# Side chains at the surface of a Shewanella elongation factor

The target is a GreA/GreB family elongation factor from Shewanella, possibly a single domain of the protein. Its site combines strands and neighbouring loops, with hydrophobic side chains lying among acidic ones.

Target sequence: MLLDKAAIFAVISDQLRLLTQVAIAAANQAHETATHSETVARSKYETFGLEAAYLAHGQAQRVADCKAAEGMFDALKIRDFTENDAIDYGAVVIVCDCEERAQLLLIGPAAGGVRVKLPLSVAELPQELDELMVITPSSPLGSALMGRYQDDEVVIHICGEPKQYVVLWIG

Starting binder, a helical minibinder of 69 residues: QPRLSPAERAHFREAFARYRRLRRNPNPSALDLLIIKRIRRRLRRDFAELGIEGFDEIMAAVDAEADAQ

Predicted starting complex, target first:
């Protein structure tokens, strides 16, 4: 299977930039509310002002977190992986459970849970795998996959039940 | 050929049953092909670890049977 990893990383970076812009818009809204509630807080409903200031601070922190994730992905060196390589940051991985349900994953340094749709031009992948999810080693599956090879089996526990995955492909 | 334990026989029975089921599909998806390839590689490794010879001949027979259906 053939991957255009530069294009895949570009799709991910574009999604992260969009999430940053959404976070900035939310922060601007919270800041505007906090500025208005300074007048309300001086009247006698100081709780509105404090809640708005708290929300503005939380949104500013979210903007910083989103920008940090962009930076970590932009700094990640793009490389190709083969069947002889251990899974590491930047690897694209197809895993399959015991019911033959597959997932398309990228091992990322940040932004776990982010999902992107891949256009057909970026990858020769199974048609049913048109969505890629970023996972990180902080998750049970991401942790279990780090250092593994194609064909390896990993077991994680979900709600106390063992769940087995096999590594079908690494790229 | 080495003698297999009951657990080893059950393992191979299940693996070959799964392989045959997937091979019977006349229109396999690209995902089906990946799963088939992985099962085949696992079986090759298992034969080697247990000292079982004739993997290529056995798989050729299994593939021919599936193709005839």
């Amino acid at each position: 299977m053939l991957l255009d990893k530069a294009a895949i990383f570009a799709v991910i970076s574009d999604q992260l930039r969009l999430l940053t812009q959404v976070a900035i818009a939310a922060a601007n809204q919270a800041h505007e509310t906090a500025t208005h509630s300074e007048t309300v807080a001086r009247s006698k409903y100081e709780t509105f002002g404090l809640e708005a200031a708290y929300l503005a601070h939380g949104q500013a922190q979210r903007v910083a977190d989103c920008k940090a994730a962009e930076g970590m992905f932009d700094a990640l060196k793009i490389r190709d992986f083969t069947e002889n390589d251990a899974i590491d940051y930047g690897a694209v991985v197809i895993v399959c459970d015991c019911e033959e349900r597959a997932q398309l994953l990228l091992i990322g340094p940040a932004a776990g849970g982010v999902r992107v749709k891949l256009p057909l031009s970026v990858a020769e992948l199974p048609q049913e795998l048109d969505e890629l999810m970023v996972i990180t080693p902080s998750s049970p599956l991401g942790s279990a996959l780090m250092g593994r090879y194609q064909d390896d089996e990993v077991v994680i526990h979900i709600c106390g039940e063992p769940k087995q995955y096999v590594v079908l492909w690494i790229g | 050929q080495p003698r297999l334990s009951p657990a080893e026989r059950a393992h191979f029975r299940e693996a070959f049953a799964r392989y045959r089921r997937l091979r019977r599909n006349p229109n396999p998806s690209a995902l089906d092909l990946l799963i088939i390839k992985r099962i085949r590689r696992r079986l090759r490794r298992d034969f080697a670890e247990l000292g079982i010879e004739g993997f290529d001949e056995i798989m050729a027979a299994v593939d021919a049977e599936a193709d005839a259906q």

All structures and binding effects here are computed, and however plausible, none has been measured.

At the start, the binder's second helix lays Ala30, Leu31, Leu34 and Ile35 against the target, while arginines on the first and second helices pair with the target's Glu100, Asp151 and Glu153. Each variant is built on the incumbent, the best design so far, and compared with it. Mutations always refer to the binder.

## L22M, R38P and R42E

What happens when the first helix takes L22M and the second takes R38P and R42E?

Prediction: The modelled interaction gets much weaker, and no reliable pose emerges. Leu22 only grazes the target's Glu100, but Arg38 and Arg42 both form salt bridges with its Glu153. Proline tends to disrupt a helix, and glutamate puts like charges together, so either could be responsible.

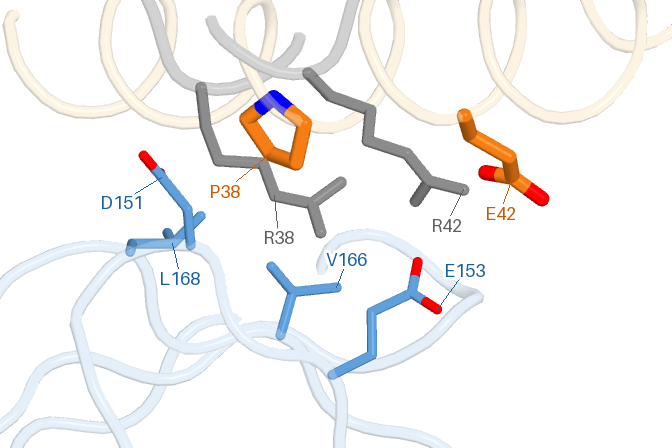
R38P and R42E near the target's Asp151, Glu153, Val166 and Leu168, with old side chains gray, new ones orange and target residues blue. Here and below, any dashes link polar atoms that lie close in one sampled model; the text counts only contacts that most of the models share.

## R18V, L31Y and R45E

How does the starting design respond to R18V, L31Y and R45E?

Prediction: Predicted affinity falls sharply, with no dependable placement of the binder. Valine cannot reproduce Arg18's salt bridge to the target's Glu100. Tyrosine may crowd the target's Ala102 and Pro126, where Leu31 rests, and Glu45 brings negative charge near its Asp151. These effects cannot be separated.

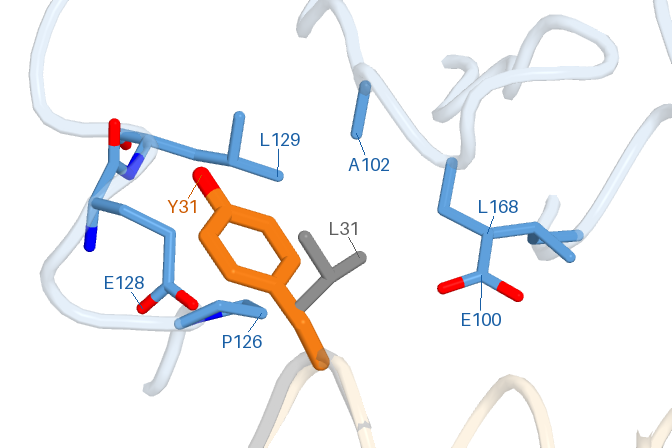
L31Y, laid onto the earlier pose, near the target's Ala102, Pro126 and Glu128.

## L31W and L34I

What about L31W and L34I, which keep both positions hydrophobic?

Prediction: The pair is expected to reduce affinity greatly, and the pose becomes uncertain. In the incumbent, Leu31 meets the target's Ala102 and Pro126, and Leu34 meets its Met1. Tryptophan is much bulkier and isoleucine branches closer to the backbone, suggesting that shape matters as well as hydrophobicity.

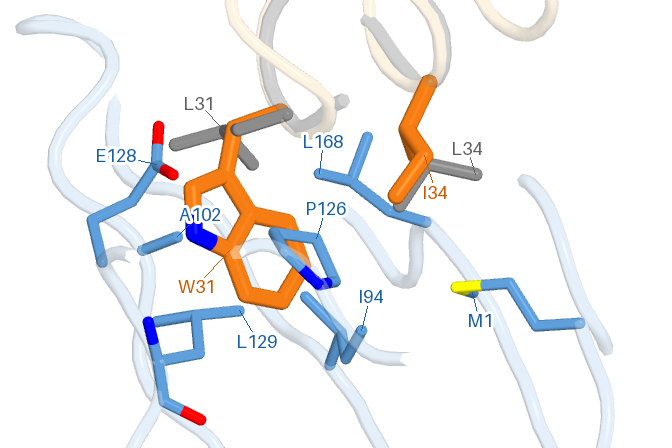
L31W and L34I, laid onto the earlier pose, near the target's Met1, Ala102 and Pro126.

## R18Y, S29H and R42K

Which way do R18Y, S29H and R42K move the design?

Prediction: The modelled interaction gets weaker, with no trustworthy pose to inspect. The original binder residues all make polar contacts: Arg18 with Glu100, Ser29 with Glu128 and Arg42 with Glu153. Lysine keeps its charge, but tyrosine cannot form a salt bridge, and histidine has a different reach from serine.

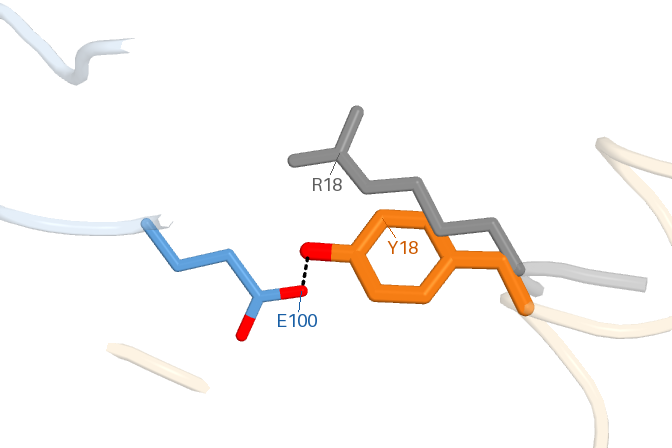
R18Y beside the target's Glu100.

## L34Y

What does L34Y do by itself, in the second helix?

Prediction: Predicted affinity drops steeply, and the binder finds no convincing position. Leu34 packs against the target's Met1, and this time the loss belongs to one mutation. Tyrosine's rigid ring and polar tip may suit this spot poorly, though that remains an inference.

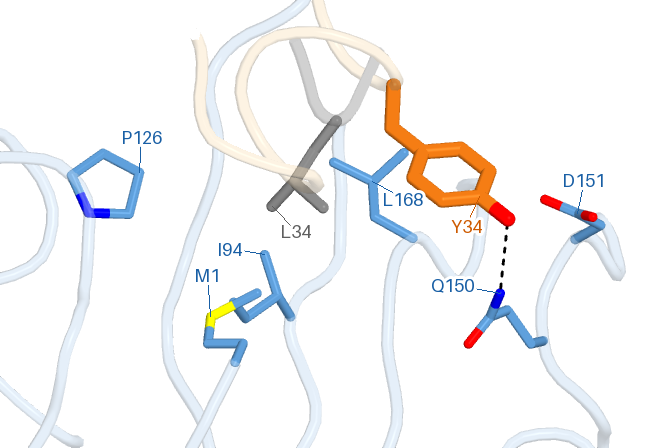
L34Y among the target's Met1, Ile94, Pro126 and Leu168.

## A30G and K37A

What follows from shortening two side chains of the second helix with A30G and K37A?

Prediction: The modelled interaction gets stronger, and this variant becomes the incumbent. Ala30 rests on the target's Pro126, whereas Gly30 only brushes it and Glu128. The binder's Leu34 takes over from Leu31 in packing against Pro126. Position 37 has no lasting contact either way. Removing a methyl group may let the helix settle differently, but neither mutation is tested alone.

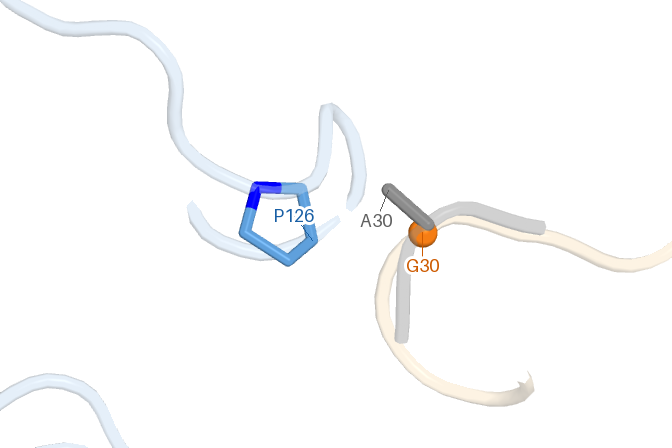
A30G beside the target's Pro126.

## I35L, R38N and R41Y

How do I35L, R38N and R41Y fare along the same helix?

Prediction: Predicted affinity falls a long way. Leu35 keeps isoleucine's contacts with the target's Cys96, Glu100 and Leu168. Asn38 hydrogen-bonds to Asp151 and touches Leu168, but gives up arginine's packing on Asp151 and Val166 and its salt bridge to Glu153. Tyr41 touches Asp151 without the former charge pairing.

Elsewhere, the binder's Arg45 gains a salt bridge to Glu153, and Leu34 trades Pro126 for Trp169. These gains apparently fail to offset the losses.

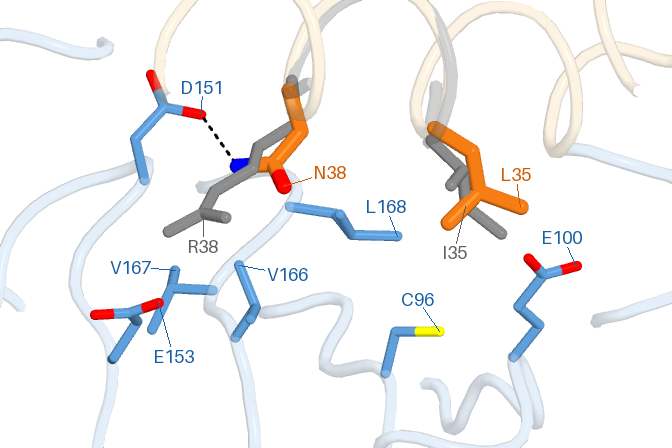
R38N and I35L near the target's Cys96, Asp151, Glu153 and Leu168.

## L31T

What does L31T, a smaller and polar side chain, do near the start of the second helix?

Prediction: This mutation is expected to enhance affinity, and it is carried forward. Leu31 packs against the target's Ala102 and Glu128. Thr31 keeps the Ala102 contact and hydrogen-bonds to Glu128 through both side chain and backbone, and the backbone of the binder's Gly30 joins in.

The first turn of a helix has unpaired amide groups, which makes a carboxylate a natural partner. The binder's Leu34 also leaves the target's Met1 and gains Ile94 and Leu168, so better packing may contribute.

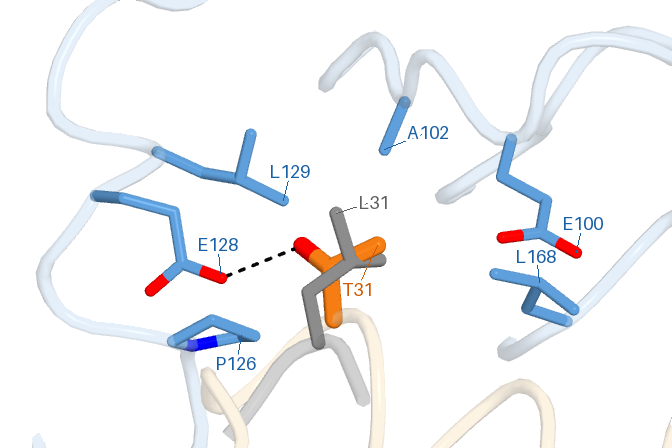
L31T near the target's Ala102, Pro126 and Glu128.

## G30P, T31A and L34A

What happens to this region with G30P, T31A and L34A?

Prediction: The modelled interaction gets far weaker and has no reliable geometry. Proline lacks the amide hydrogen that Gly30 offers the target's Glu128, and alanine lacks Thr31's hydroxyl. Ala34 is probably too short to replace leucine against the target's Ile94, Pro126, Leu168 and Trp169.

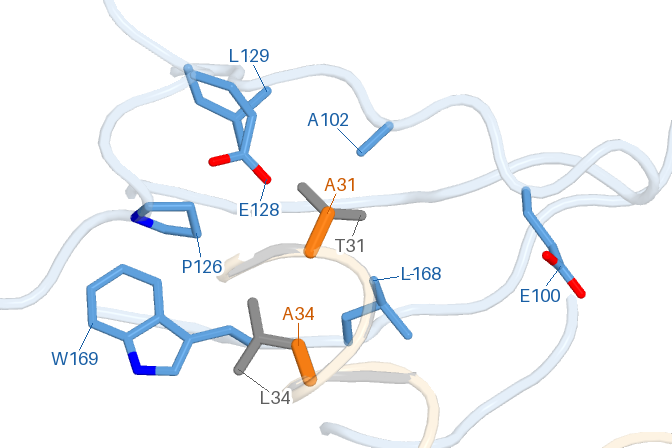
T31A and L34A, laid onto the earlier pose, near the target's Glu128, Leu168 and Trp169.

## I35Y, R38G and R41E

Where do I35Y, R38G and R41E leave the design?

Prediction: Together they are expected to reduce affinity severely, leaving the pose unresolved. Tyrosine may not fit where Ile35 meets the target's Cys96, Glu100 and Leu168. Glycine removes the side chain with which Arg38 reaches Asp151, Glu153, Val166 and Leu168, and Glu41 would likely repel Asp151, which Arg41 attracts.

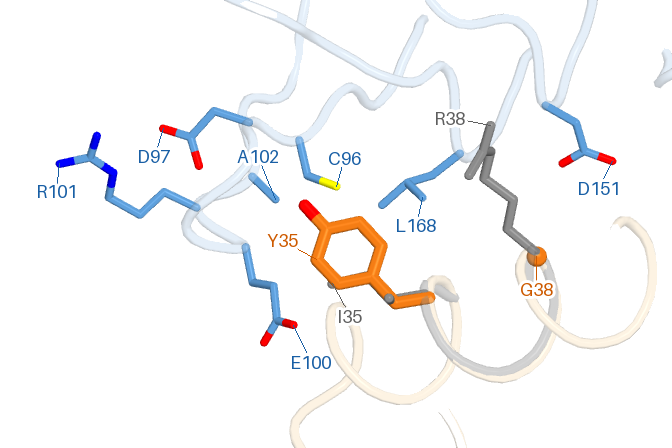
R38G and I35Y, laid onto the earlier pose, near the target's Cys96, Asp151 and Leu168.

## A15M

Does A15M, in the first helix, make a difference?

Prediction: Predicted affinity is essentially unchanged, so the incumbent stays. Neither alanine nor methionine keeps in contact with the target. The binder's Leu22 comes to rest on the target's Glu100, without evident benefit.

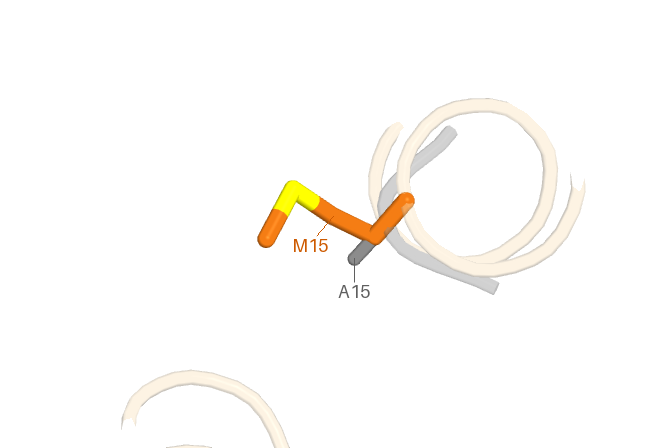
A15M, with no target residue near enough to draw.

## R18Q, I35N and R38Y

What is the effect of combining R18Q, I35N and R38Y?

Prediction: Predicted affinity falls heavily, and the binder's placement is doubtful. Gln18 lacks the charge that pairs Arg18 with the target's Glu100. Asn35 brings a polar amide to the greasy Cys96 and Leu168, while Tyr38 cannot retain arginine's salt bridge to Glu153. Any of these could contribute.

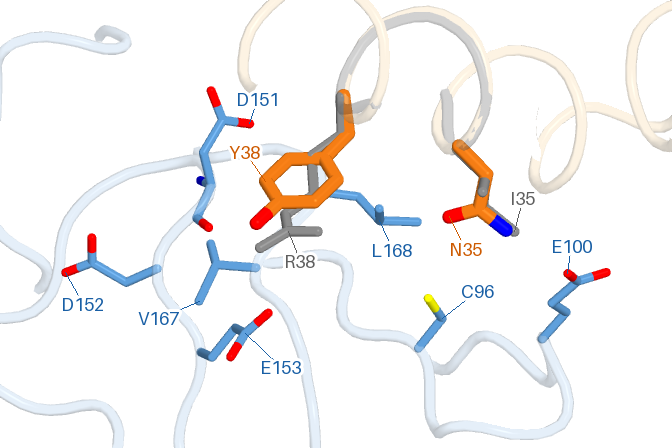
R38Y and I35N, laid onto the earlier pose, near the target's Cys96, Asp151, Glu153 and Leu168.

## R24G, S29T and R38H

What do R24G, S29T and R38H do together?

Prediction: The modelled interaction gets stronger, giving a new incumbent. Position 24, in the first helix, makes no steady contact before or after. In the loop, Thr29 preserves serine's hydrogen bond to the target's Glu128 and adds packing against it.

His38 loses the Glu153 salt bridge but still packs on Asp151, Val166 and Leu168, and it hydrogen-bonds to Asp151, whose backbone arginine engaged. The binder's Arg41 also gains contact with the target's Gln150. The lost salt bridge thus seems dispensable here, although the gain cannot be assigned to one mutation.

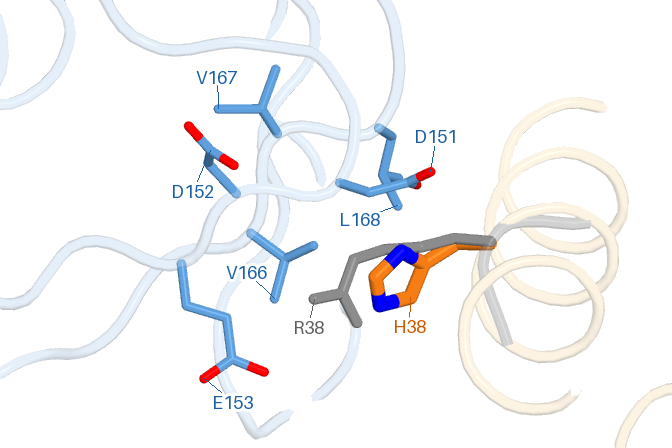
R38H near the target's Asp151, Glu153, Val166 and Leu168.

## L22V

How does L22V play out at the edge of the interface?

Prediction: The mutation is expected to reduce affinity. Leucine and valine both make only glancing contact with the target's Glu100, so the contacts do not explain the result. Valine's lower helix propensity is one possibility.

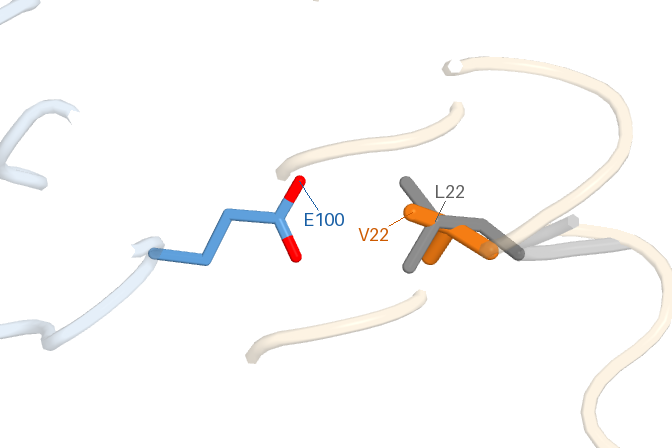
L22V beside the target's Glu100.

## L34W, H38M and R45K

What comes of L34W, H38M and R45K, all in the second helix?

Prediction: The modelled interaction gets markedly weaker. Trp34 keeps leucine's partners and adds the target's Leu125, and Lys45 forms a salt bridge with Asp151, which Arg45 hardly reaches. But Met38 loses histidine's hydrogen bond and packing, merely skimming the target's Gln150 and Leu168.

The binder's Thr29 also lets go of Glu128, and Thr31 loses Ala102. Perhaps the large ring displaces the helix; new contacts in one place can come with losses in another.

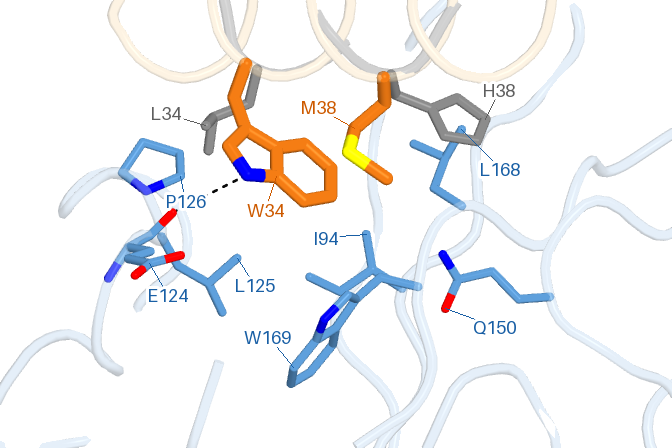
L34W and H38M, with the old binder laid onto the new pose, near the target's Leu125, Gln150, Leu168 and Trp169.

## A10Q, I52V and I58V

What about A10Q in the first helix, I52V in a loop and I58V in the third helix?

Prediction: Predicted affinity holds about level, and the incumbent is retained. None of these positions touches the target consistently, before or after, which fits the neutral result.

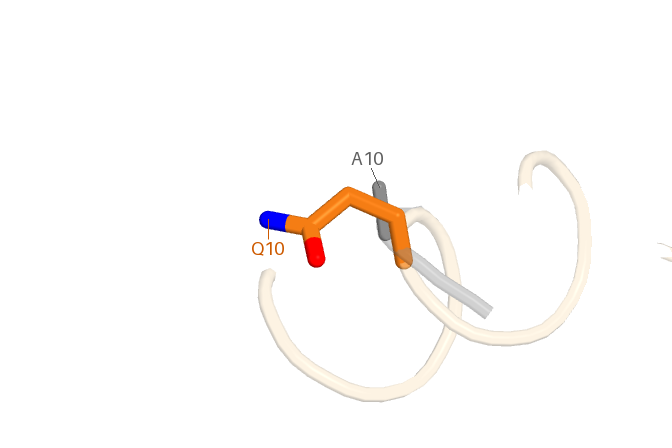
A10Q, with no target residue within drawing range.

## What this target wants from a binder

The best design carries R24G, S29T, A30G, L31T, K37A and R38H. Its predicted affinity is far above that of the start, and its interface is modelled with confidence.

Final sequence: QPRLSPAERAHFREAFARYRRLRGNPNPTGTDLLIIAHIRRRLRRDFAELGIEGFDEIMAAVDAEADAQ

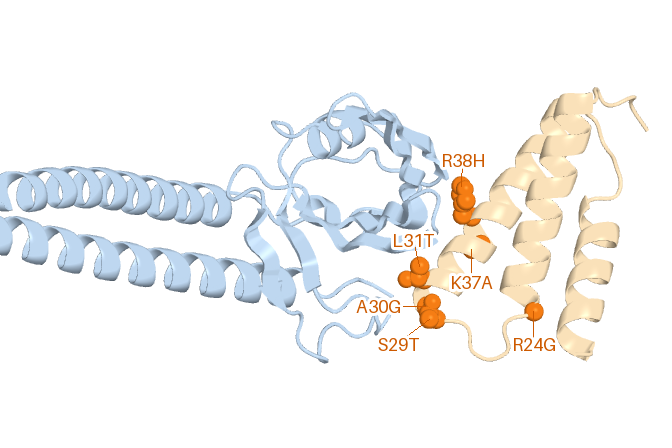
The final complex, with the target pale blue, the binder pale orange and side chains that differ from the start as orange spheres.

The predictions favor small residues that offer hydrogen bonds to the target's Glu128, as the binder's Thr29, Gly30 and Thr31 do. Thr31 has the clearest support, because it is tested alone. They also favor medium aliphatic side chains at the centre: Leu34 against the target's Ile94, Pro126, Leu168 and Trp169, and Ile35 against its Cys96, Glu100 and Leu168.

Binder position 38 appears to need a side chain that both hydrogen-bonds to Asp151 and packs across Val166 and Leu168, as histidine and arginine do. Around this core, the favored design keeps positive charge, with Arg18 and Arg21 facing the target's Glu100, Arg41 facing Asp151 and Arg42 facing Glu153.

The predictions argue most directly against tyrosine at binder position 34 and valine at 22. With less certainty, since these mutations come in combinations, they disfavor large rings at 31, 34 and 35, proline at 30 or 38, and acidic residues facing the target's carboxylates.